# Editing a minibinder against a DUF2383 protein

The target is a DUF2383 domain-containing protein from Planctomycetales.

Target sequence: MSYEQVGTVLKEVCRFHQHESELFDRLAKRVTQPRARMLLESMSDHERQLAAALTEYLSGAPQSVLNTWLGRRLDLPSALAISDPQLDADASVDELLQVGLDLDERLLEVLQECAECCGPESVQQLFRTFVDQQQQEERLLARQAMRSLDL

Starting binder: MSEEEVKKAAKKLLKPFKKATSELLKSADETDGDDEDGKLFKKYAFRKLSITSLLIAFIASISNSSS

Here is the predicted structure of the unmutated complex.
């Protein structure tokens, strides 16, 4: 059987964001506080936009990129499974936001494992280079949108 | 694969990701919230910016290292 491919990893990341959006939609229907509902709807919309961006990228990406083989097989559906957080209808904003943050940390852990399958030093070098460029652009965005960097 | 090719491959994903995250940050900034909940949501939005940037960097790395 085939090894894990770049396209498969990206499809599973897209599915993860879709599942996050669906979870936040479900939580929004359960919470009683209008402000909590509004925040969850914003969180859901954001995840939906990320999933849509990945879907569009996958449809346009060259097959040579998507068909590239990674060195280690991963059980991504199991590793990225999202379980019900078992929150009350009156869960605090802090609890709701922590659900989203925990899920994102899980995704990053899984992606770090995928990066190790691609050859550690060359992948780490390219990763660092791209992160530095992203940080420059984030500073520009944060200056426009965020009031403080002491978070 | 060159550093320039990595940048081009990532750009197709980078732009819509940054747009989506920028919209979340704008929503957080427009929240009527110097209260605790508003502060928490702003912290969430800023962390999402960092996380989505790392996700983009990861995707660029695996696309480039696959050559």
């Amino acid at each position: 059987m085939s090894y894990e491919q770049v396209g498969t990893v990206l499809k599973e990341v897209c599915r993860f964001h879709q599942h996050e959006s669906e979870l936040f939609d479900r939580l929004a229907k359960r919470v009683t506080q209008p402000r909590a509902r509004m925040l969850l709807e914003s969180m859901s919309d954001h995840e939906r936009q990320l999933a849509a961006a990945l879907t569009e990228y996958l449809s346009g990406a060259p097959q040579s990129v998507l068909n590239t083989w990674l060195g280690r097989r991963l059980d991504l559906p199991s590793a990225l499974a999202i379980s019900d957080p078992q929150l009350d209808a009156d869960a605090s904003v802090d609890e709701l936001l922590q659900v989203g943050l925990d899920l994102d940390e899980r995704l990053l852990e899984v992606l770090q494992e995928c990066a190790e399958c691609c050859g550690p030093e060359s992948v780490q070098q390219l990763f660092r280079t791209f992160v530095d460029q992203q940080q420059q652009e984030e500073r520009l965005l944060a200056r426009q949108a965020m009031r403080s960097l002491d978070l | 694969m060159s550093e320039e090719e990595v940048k081009k491959a990532a750009k197709k994903l980078l732009k819509p990701f940054k747009k989506a995250t920028s919209e979340l940050l704008k929503s957080a900034d427009e929240t009527d919230g110097d209260d605790e909940d508003g502060k928490l949501f702003k912290k969430y939005a800023f962390r999402k910016l960092s996380i989505t940037s790392l996700l983009i960097a990861f995707i660029a790395s695996i696309s480039n290292s696959s050559s």

All structures and binding effects described here were computed, not measured.

## 1. R47I and I51N

With R47I and I51N in the binder's second helix, predicted binding was essentially unchanged. I47 lay against the target's L101, as arginine had. N51 stayed against target L108 and hydrogen-bonded to D104, which may have offset the loss of a hydrophobic side chain. The starting design remained the current lead.

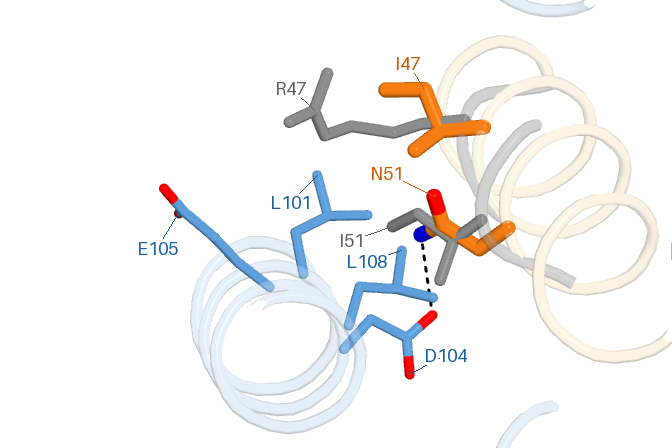
R47I and I51N near target L101, D104, E105 and L108, with old side chains in gray, new ones in orange and target residues in blue. Throughout, dashed lines are the polar contacts of just the one model drawn; the text follows the consensus of the predictions, so the two can differ.

## 2. L40K

L40K, also in the second helix, was predicted to strengthen binding. Leucine had rested against the target's acidic D94 without being able to pair with its charge. Lysine kept that contact and added a salt bridge, a plausible source of the gain, although the pose also shifted. This variant became the current lead.

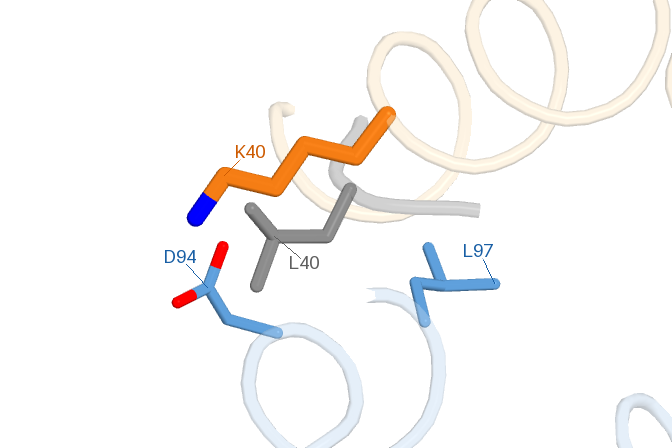
L40K beside target D94 and L97.

## 3. K43R

Swapping one positive residue for another with K43R made no real difference to the prediction. The lysine had only grazed the target's E138, and the arginine found no lasting partner. The edit was not kept.

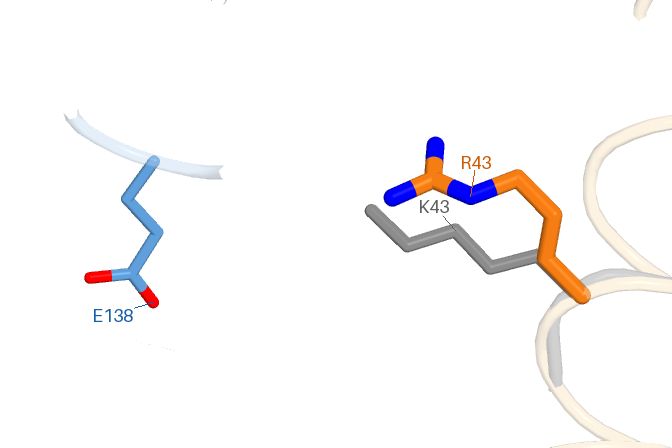
K43R near target E138.

## 4. A9Q and F41L

A9Q and F41L together came out far behind in the prediction. In the first helix, Q9 only brushed the target's Y57. In the second, L41 met target L39 and L97 just as phenylalanine had. A smaller side chain may cover that hydrophobic patch less well, but the pose moved, and this variant could not separate the two edits.

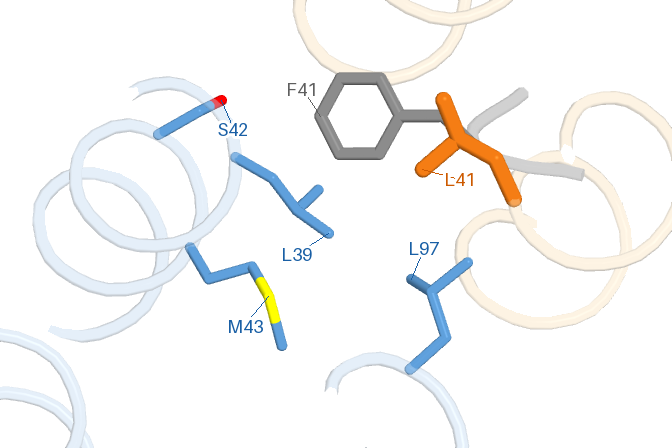
F41L among target L39, S42, M43 and L97.

## 5. L24V and S50A

The variant carrying L24V and S50A ranked level with the current lead and was set aside. V24 preserved the first helix's contact with target H46. A50 still touched target F130 but lacked the hydroxyl that had bonded to the backbone of E138, suggesting that this bond was dispensable here.

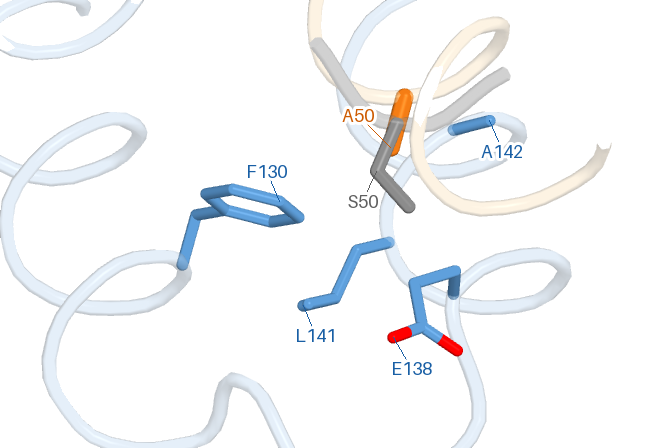
S50A with target F130, E138, L141 and A142.

## 6. R47L, L55R and S61T

Three edits in the second helix, R47L, L55R and S61T, greatly reduced predicted binding. L47 gave up the salt bridge that arginine had by now formed with target E105. R55 left the target's L111 and hydrogen-bonded to H17, while T61 traded target P120 for V123 and F127 in a shifted pose. Putting a charge into hydrophobic surroundings at position 55 is a likely cost, though it was not tested alone.

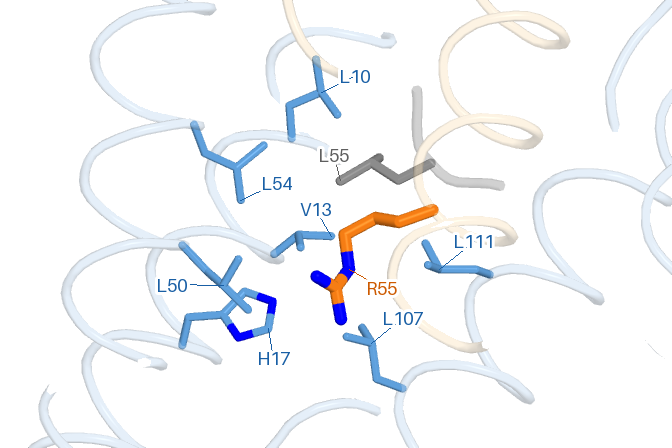
L55R amid target L10, V13, H17, L50, L54, L107 and L111.

## 7. A9Q

On its own, A9Q ranked lower than the current lead. Alanine had hardly reached the target, whereas glutamine hydrogen-bonded to Y57 and pressed against P62 and V65. However, the binder shifted, and its R47 lost target E105 and F130. The larger side chain may have gained local contacts at the expense of the overall fit. The drop was smaller than in variant 4, suggesting that F41L had added a cost there.

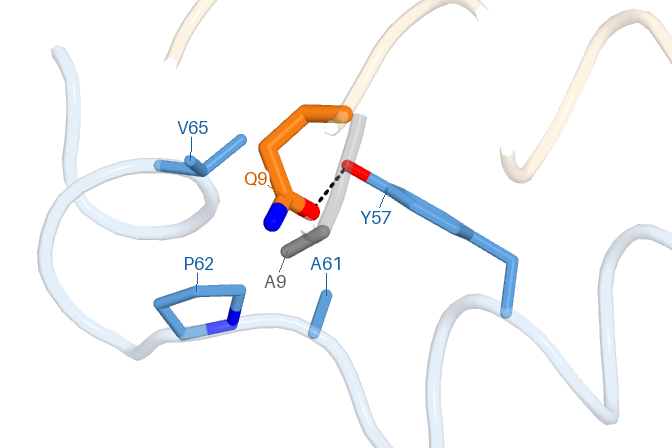
A9Q next to target Y57, A61, P62 and V65.

## 8. T31F and K43R

The predicted effect of combining T31F with K43R was positive. In the loop between the binder's helices, threonine had touched only target L39. Phenylalanine spread across R35, L39 and V93, with a backbone hydrogen bond to R35. R43 now formed a salt bridge with target E138 and touched L141.

Because K43R alone had been neutral, the aromatic ring's broader coverage is the likelier explanation, though the edits may have cooperated. Both entered the current lead.

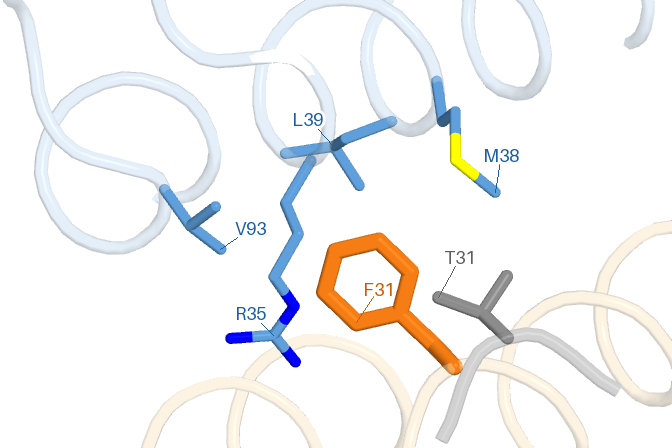
T31F against target R35, M38, L39 and V93.

## 9. L13I and L55F

L13I with L55F was predicted to weaken binding. In the first helix, I13 retained target L54 and Y57 but lost A53. F55 reached target L10 and L54 in addition to L111. The contacts do not clearly explain the decline, although a branched isoleucine or a bulky ring might fit this hydrophobic surface less comfortably than leucine.

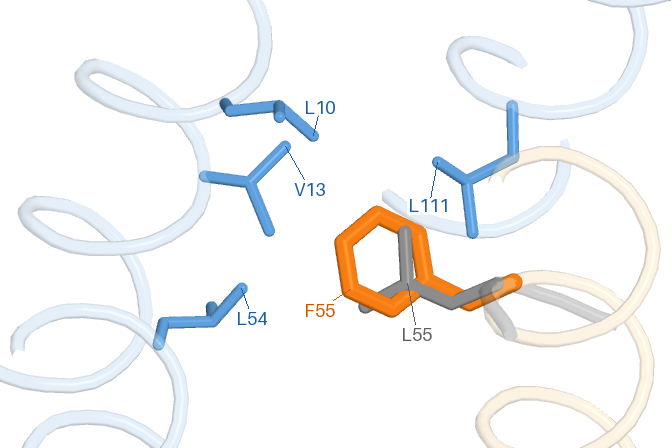
L55F with target L10, V13, L54 and L111.

## 10. P16A, E23N and S66N

A variant with P16A, E23N and S66N came out ahead in the prediction and became the current lead. E23 had sat close to the target's negatively charged D45, and asparagine removed that likely repulsion while preserving a hydrogen bond to Q49. A16 made less contact with target A53 than proline had, but alanine generally suits a helix better. Near the C-terminus, N66 only skimmed target S64 and T68. Which edit mattered most remained unresolved.

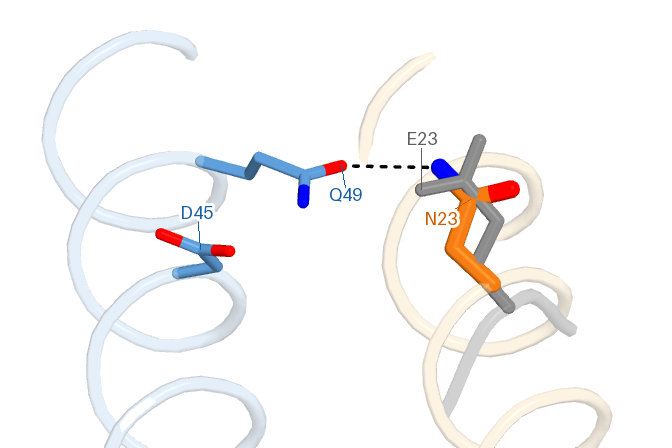
E23N beside target D45 and Q49.

## 11. L24F and Y44I

Predicted binding fell sharply with L24F and Y44I. Tyrosine had spanned the target's M43, L97, G100 and L101, but isoleucine reached only L97 and L101. F24 extended beyond target H46 to S42 and M43. The pose shifted, and binder R47 lost its salt bridge to target E105. Either the loss of tyrosine's broad face or crowding by the new ring could have been responsible.

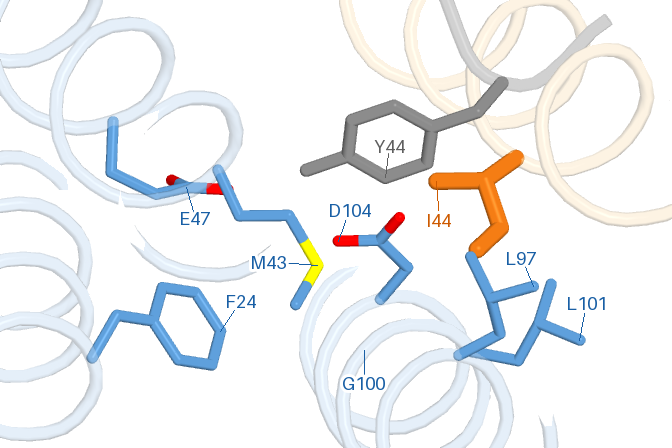
Y44I among target F24, M43, E47, L97, G100, L101 and D104.

## 12. R43K, R47A and F58L

Together, R43K, R47A and F58L ranked below the current lead. Position 43 had no stable contact before or after. A47 could not maintain the salt bridge to target E105. F58 had nestled among target V6, C114, A115 and C118, whereas L58 met F127 in an altered pose. The lost charge pair and the lost ring are both plausible causes.

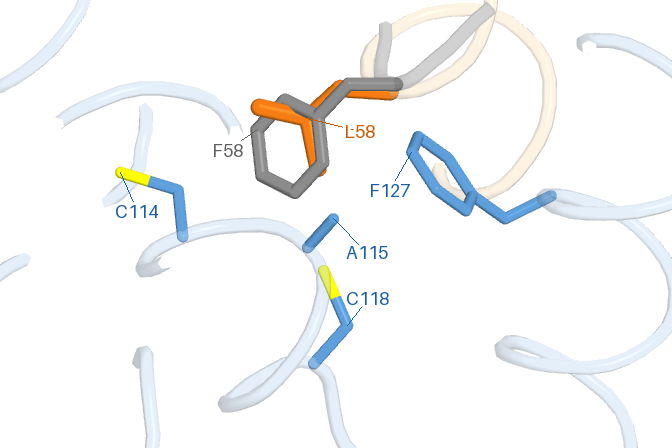
F58L, with the old binder laid onto the new pose, near target C114, A115, C118 and F127.

## 13. A20R, K40L and Y44K

With A20R, K40L and Y44K, the design came out far behind in the prediction, and the binder could not be placed reliably on the target. Its new contacts are therefore unknown. The edits put a long side chain where alanine had sat close to target H46 and Q49, removed the lysine paired with D94, and replaced tyrosine with a charge on a largely hydrophobic patch. Any of these could have hurt.

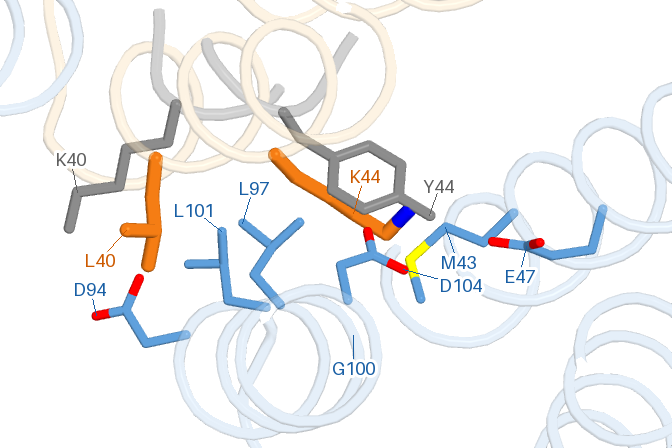
Y44K and K40L with target M43, E47, D94, L97, G100, L101 and D104.

## 14. L54M

The single edit L54M in the binder's second helix reduced predicted binding. Leucine had rested on target L126, F127 and F130. Methionine kept F127 but otherwise met L108, L111, Q112 and V131. As the pose shifted, binder S50 and I51 also lost target F130, so the longer, more flexible side chain may have favored a poorer seating of the helix.

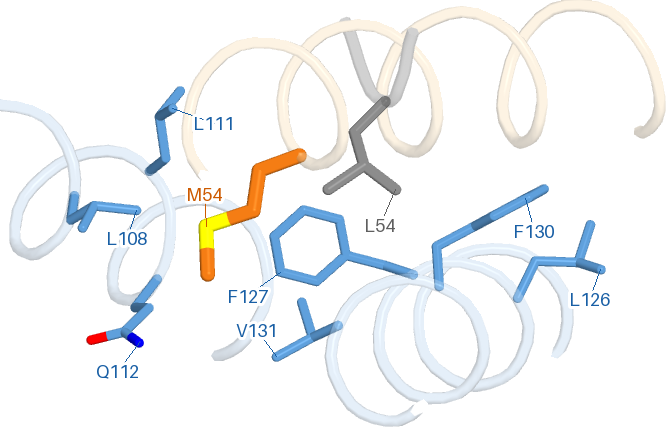
L54M amid target L108, L111, Q112, L126, F127, F130 and V131.

## 15. K18Q and S63I

K18Q and S63I improved predicted binding, and both joined the current lead. Their own contacts explain little: Q18 lightly touched target M146 where lysine had no steady partner, and I63, like serine, only grazed V65. Elsewhere, binder K40 regained contact with target L97 and a hydrogen bond to Q98, so the benefit may have been indirect.

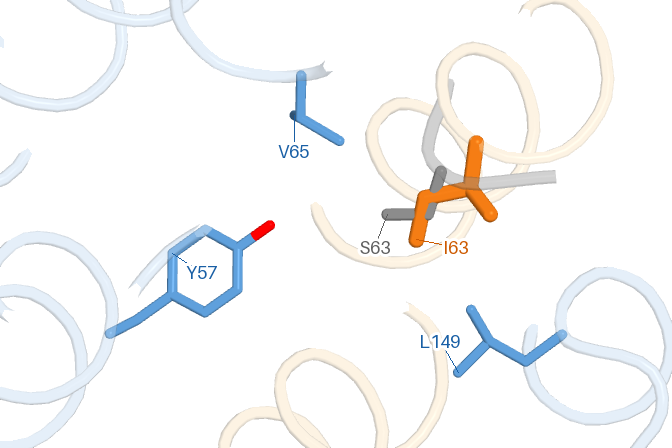
S63I near target Y57, V65 and L149.

## 16. N66S

Restoring serine with N66S had a negative predicted effect. In the current lead, N66 had come to hydrogen-bond with target T68 and the backbone of S64. Serine touched V65 and T68 but made neither bond. Asparagine's longer reach and amide group probably suit this polar edge better.

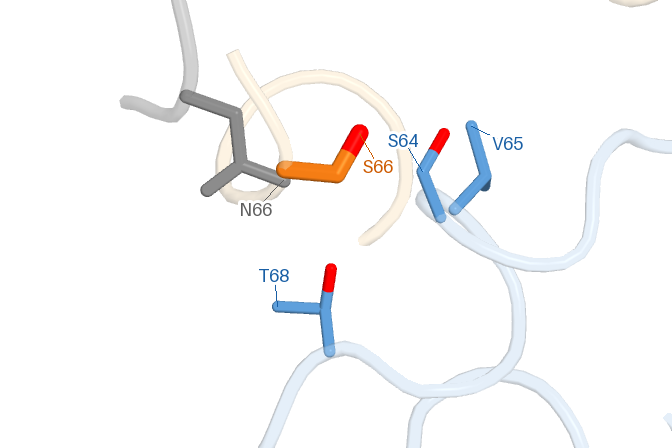
N66S beside target S64, V65 and T68.

## 17. F17M, L24Q and N64D

The combination of F17M, L24Q and N64D ranked far lower. M17 kept target L50 and L54 but lost A53, which the ring had covered. Q24 added a hydrogen bond to target H46. D64 lost asparagine's bond to the backbone of target S148, perhaps because aspartate's side chain cannot normally donate one. No single edit could be blamed.

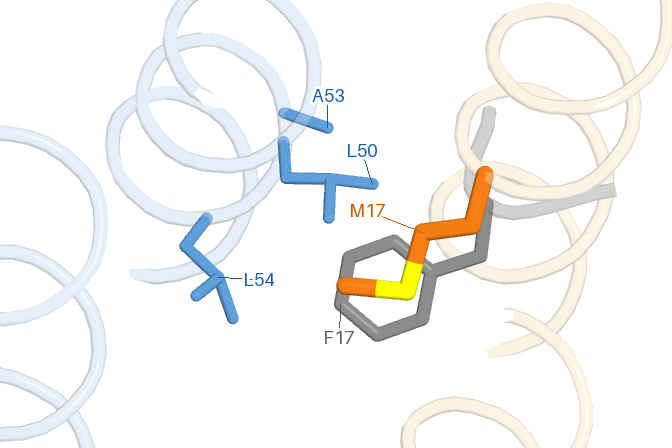
F17M against target L50, A53 and L54.

## The final design

The best design was variant 15, carrying P16A, K18Q, E23N, T31F, L40K, K43R, S63I and S66N. It ranked far above the start in predicted binding, with a confidently modelled interface.

Final sequence: MSEEEVKKAAKKLLKAFQKATSNLLKSADEFDGDDEDGKKFKRYAFRKLSITSLLIAFIASIINSNS

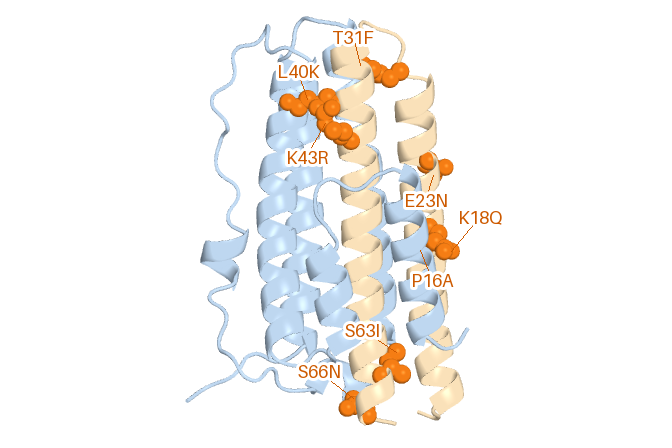
The final complex, with the target in pale blue, the binder in pale orange and side chains that differ from the start as orange spheres.

## What this target wants

The predictions favor a broad hydrophobic interface carried by both binder helices. In the first, L13 and F17 cover the target's surface around A53 and L54. In the second, F41 meets target L39 and L97, Y44 spans M43 to L101, and F58 sits by V6, C114 and C118. Leucines suit binder positions 54 and 55, and an aromatic residue at loop position 31 appears useful against target R35, L39 and V93. Much of this evidence comes from combined edits.

Around that core, the predictions favor positive side chains facing the target's acids. The clearest case is binder K40 with target D94, while R47 pairs with E105 and the untested K48 with E47 and D104. Neutral amides appear to suit the polar edges: binder N23 by target Q49, N64 by S148, and N66 by S64 and T68.

The results argue against glutamine at binder position 9, methionine at 54 and serine at 66. More tentatively, they discourage replacing the core aromatics, putting charges at 44 or 55, and placing an acid near target D45. Extra local contacts were no guarantee of better predicted binding, particularly when the binder shifted as it made them.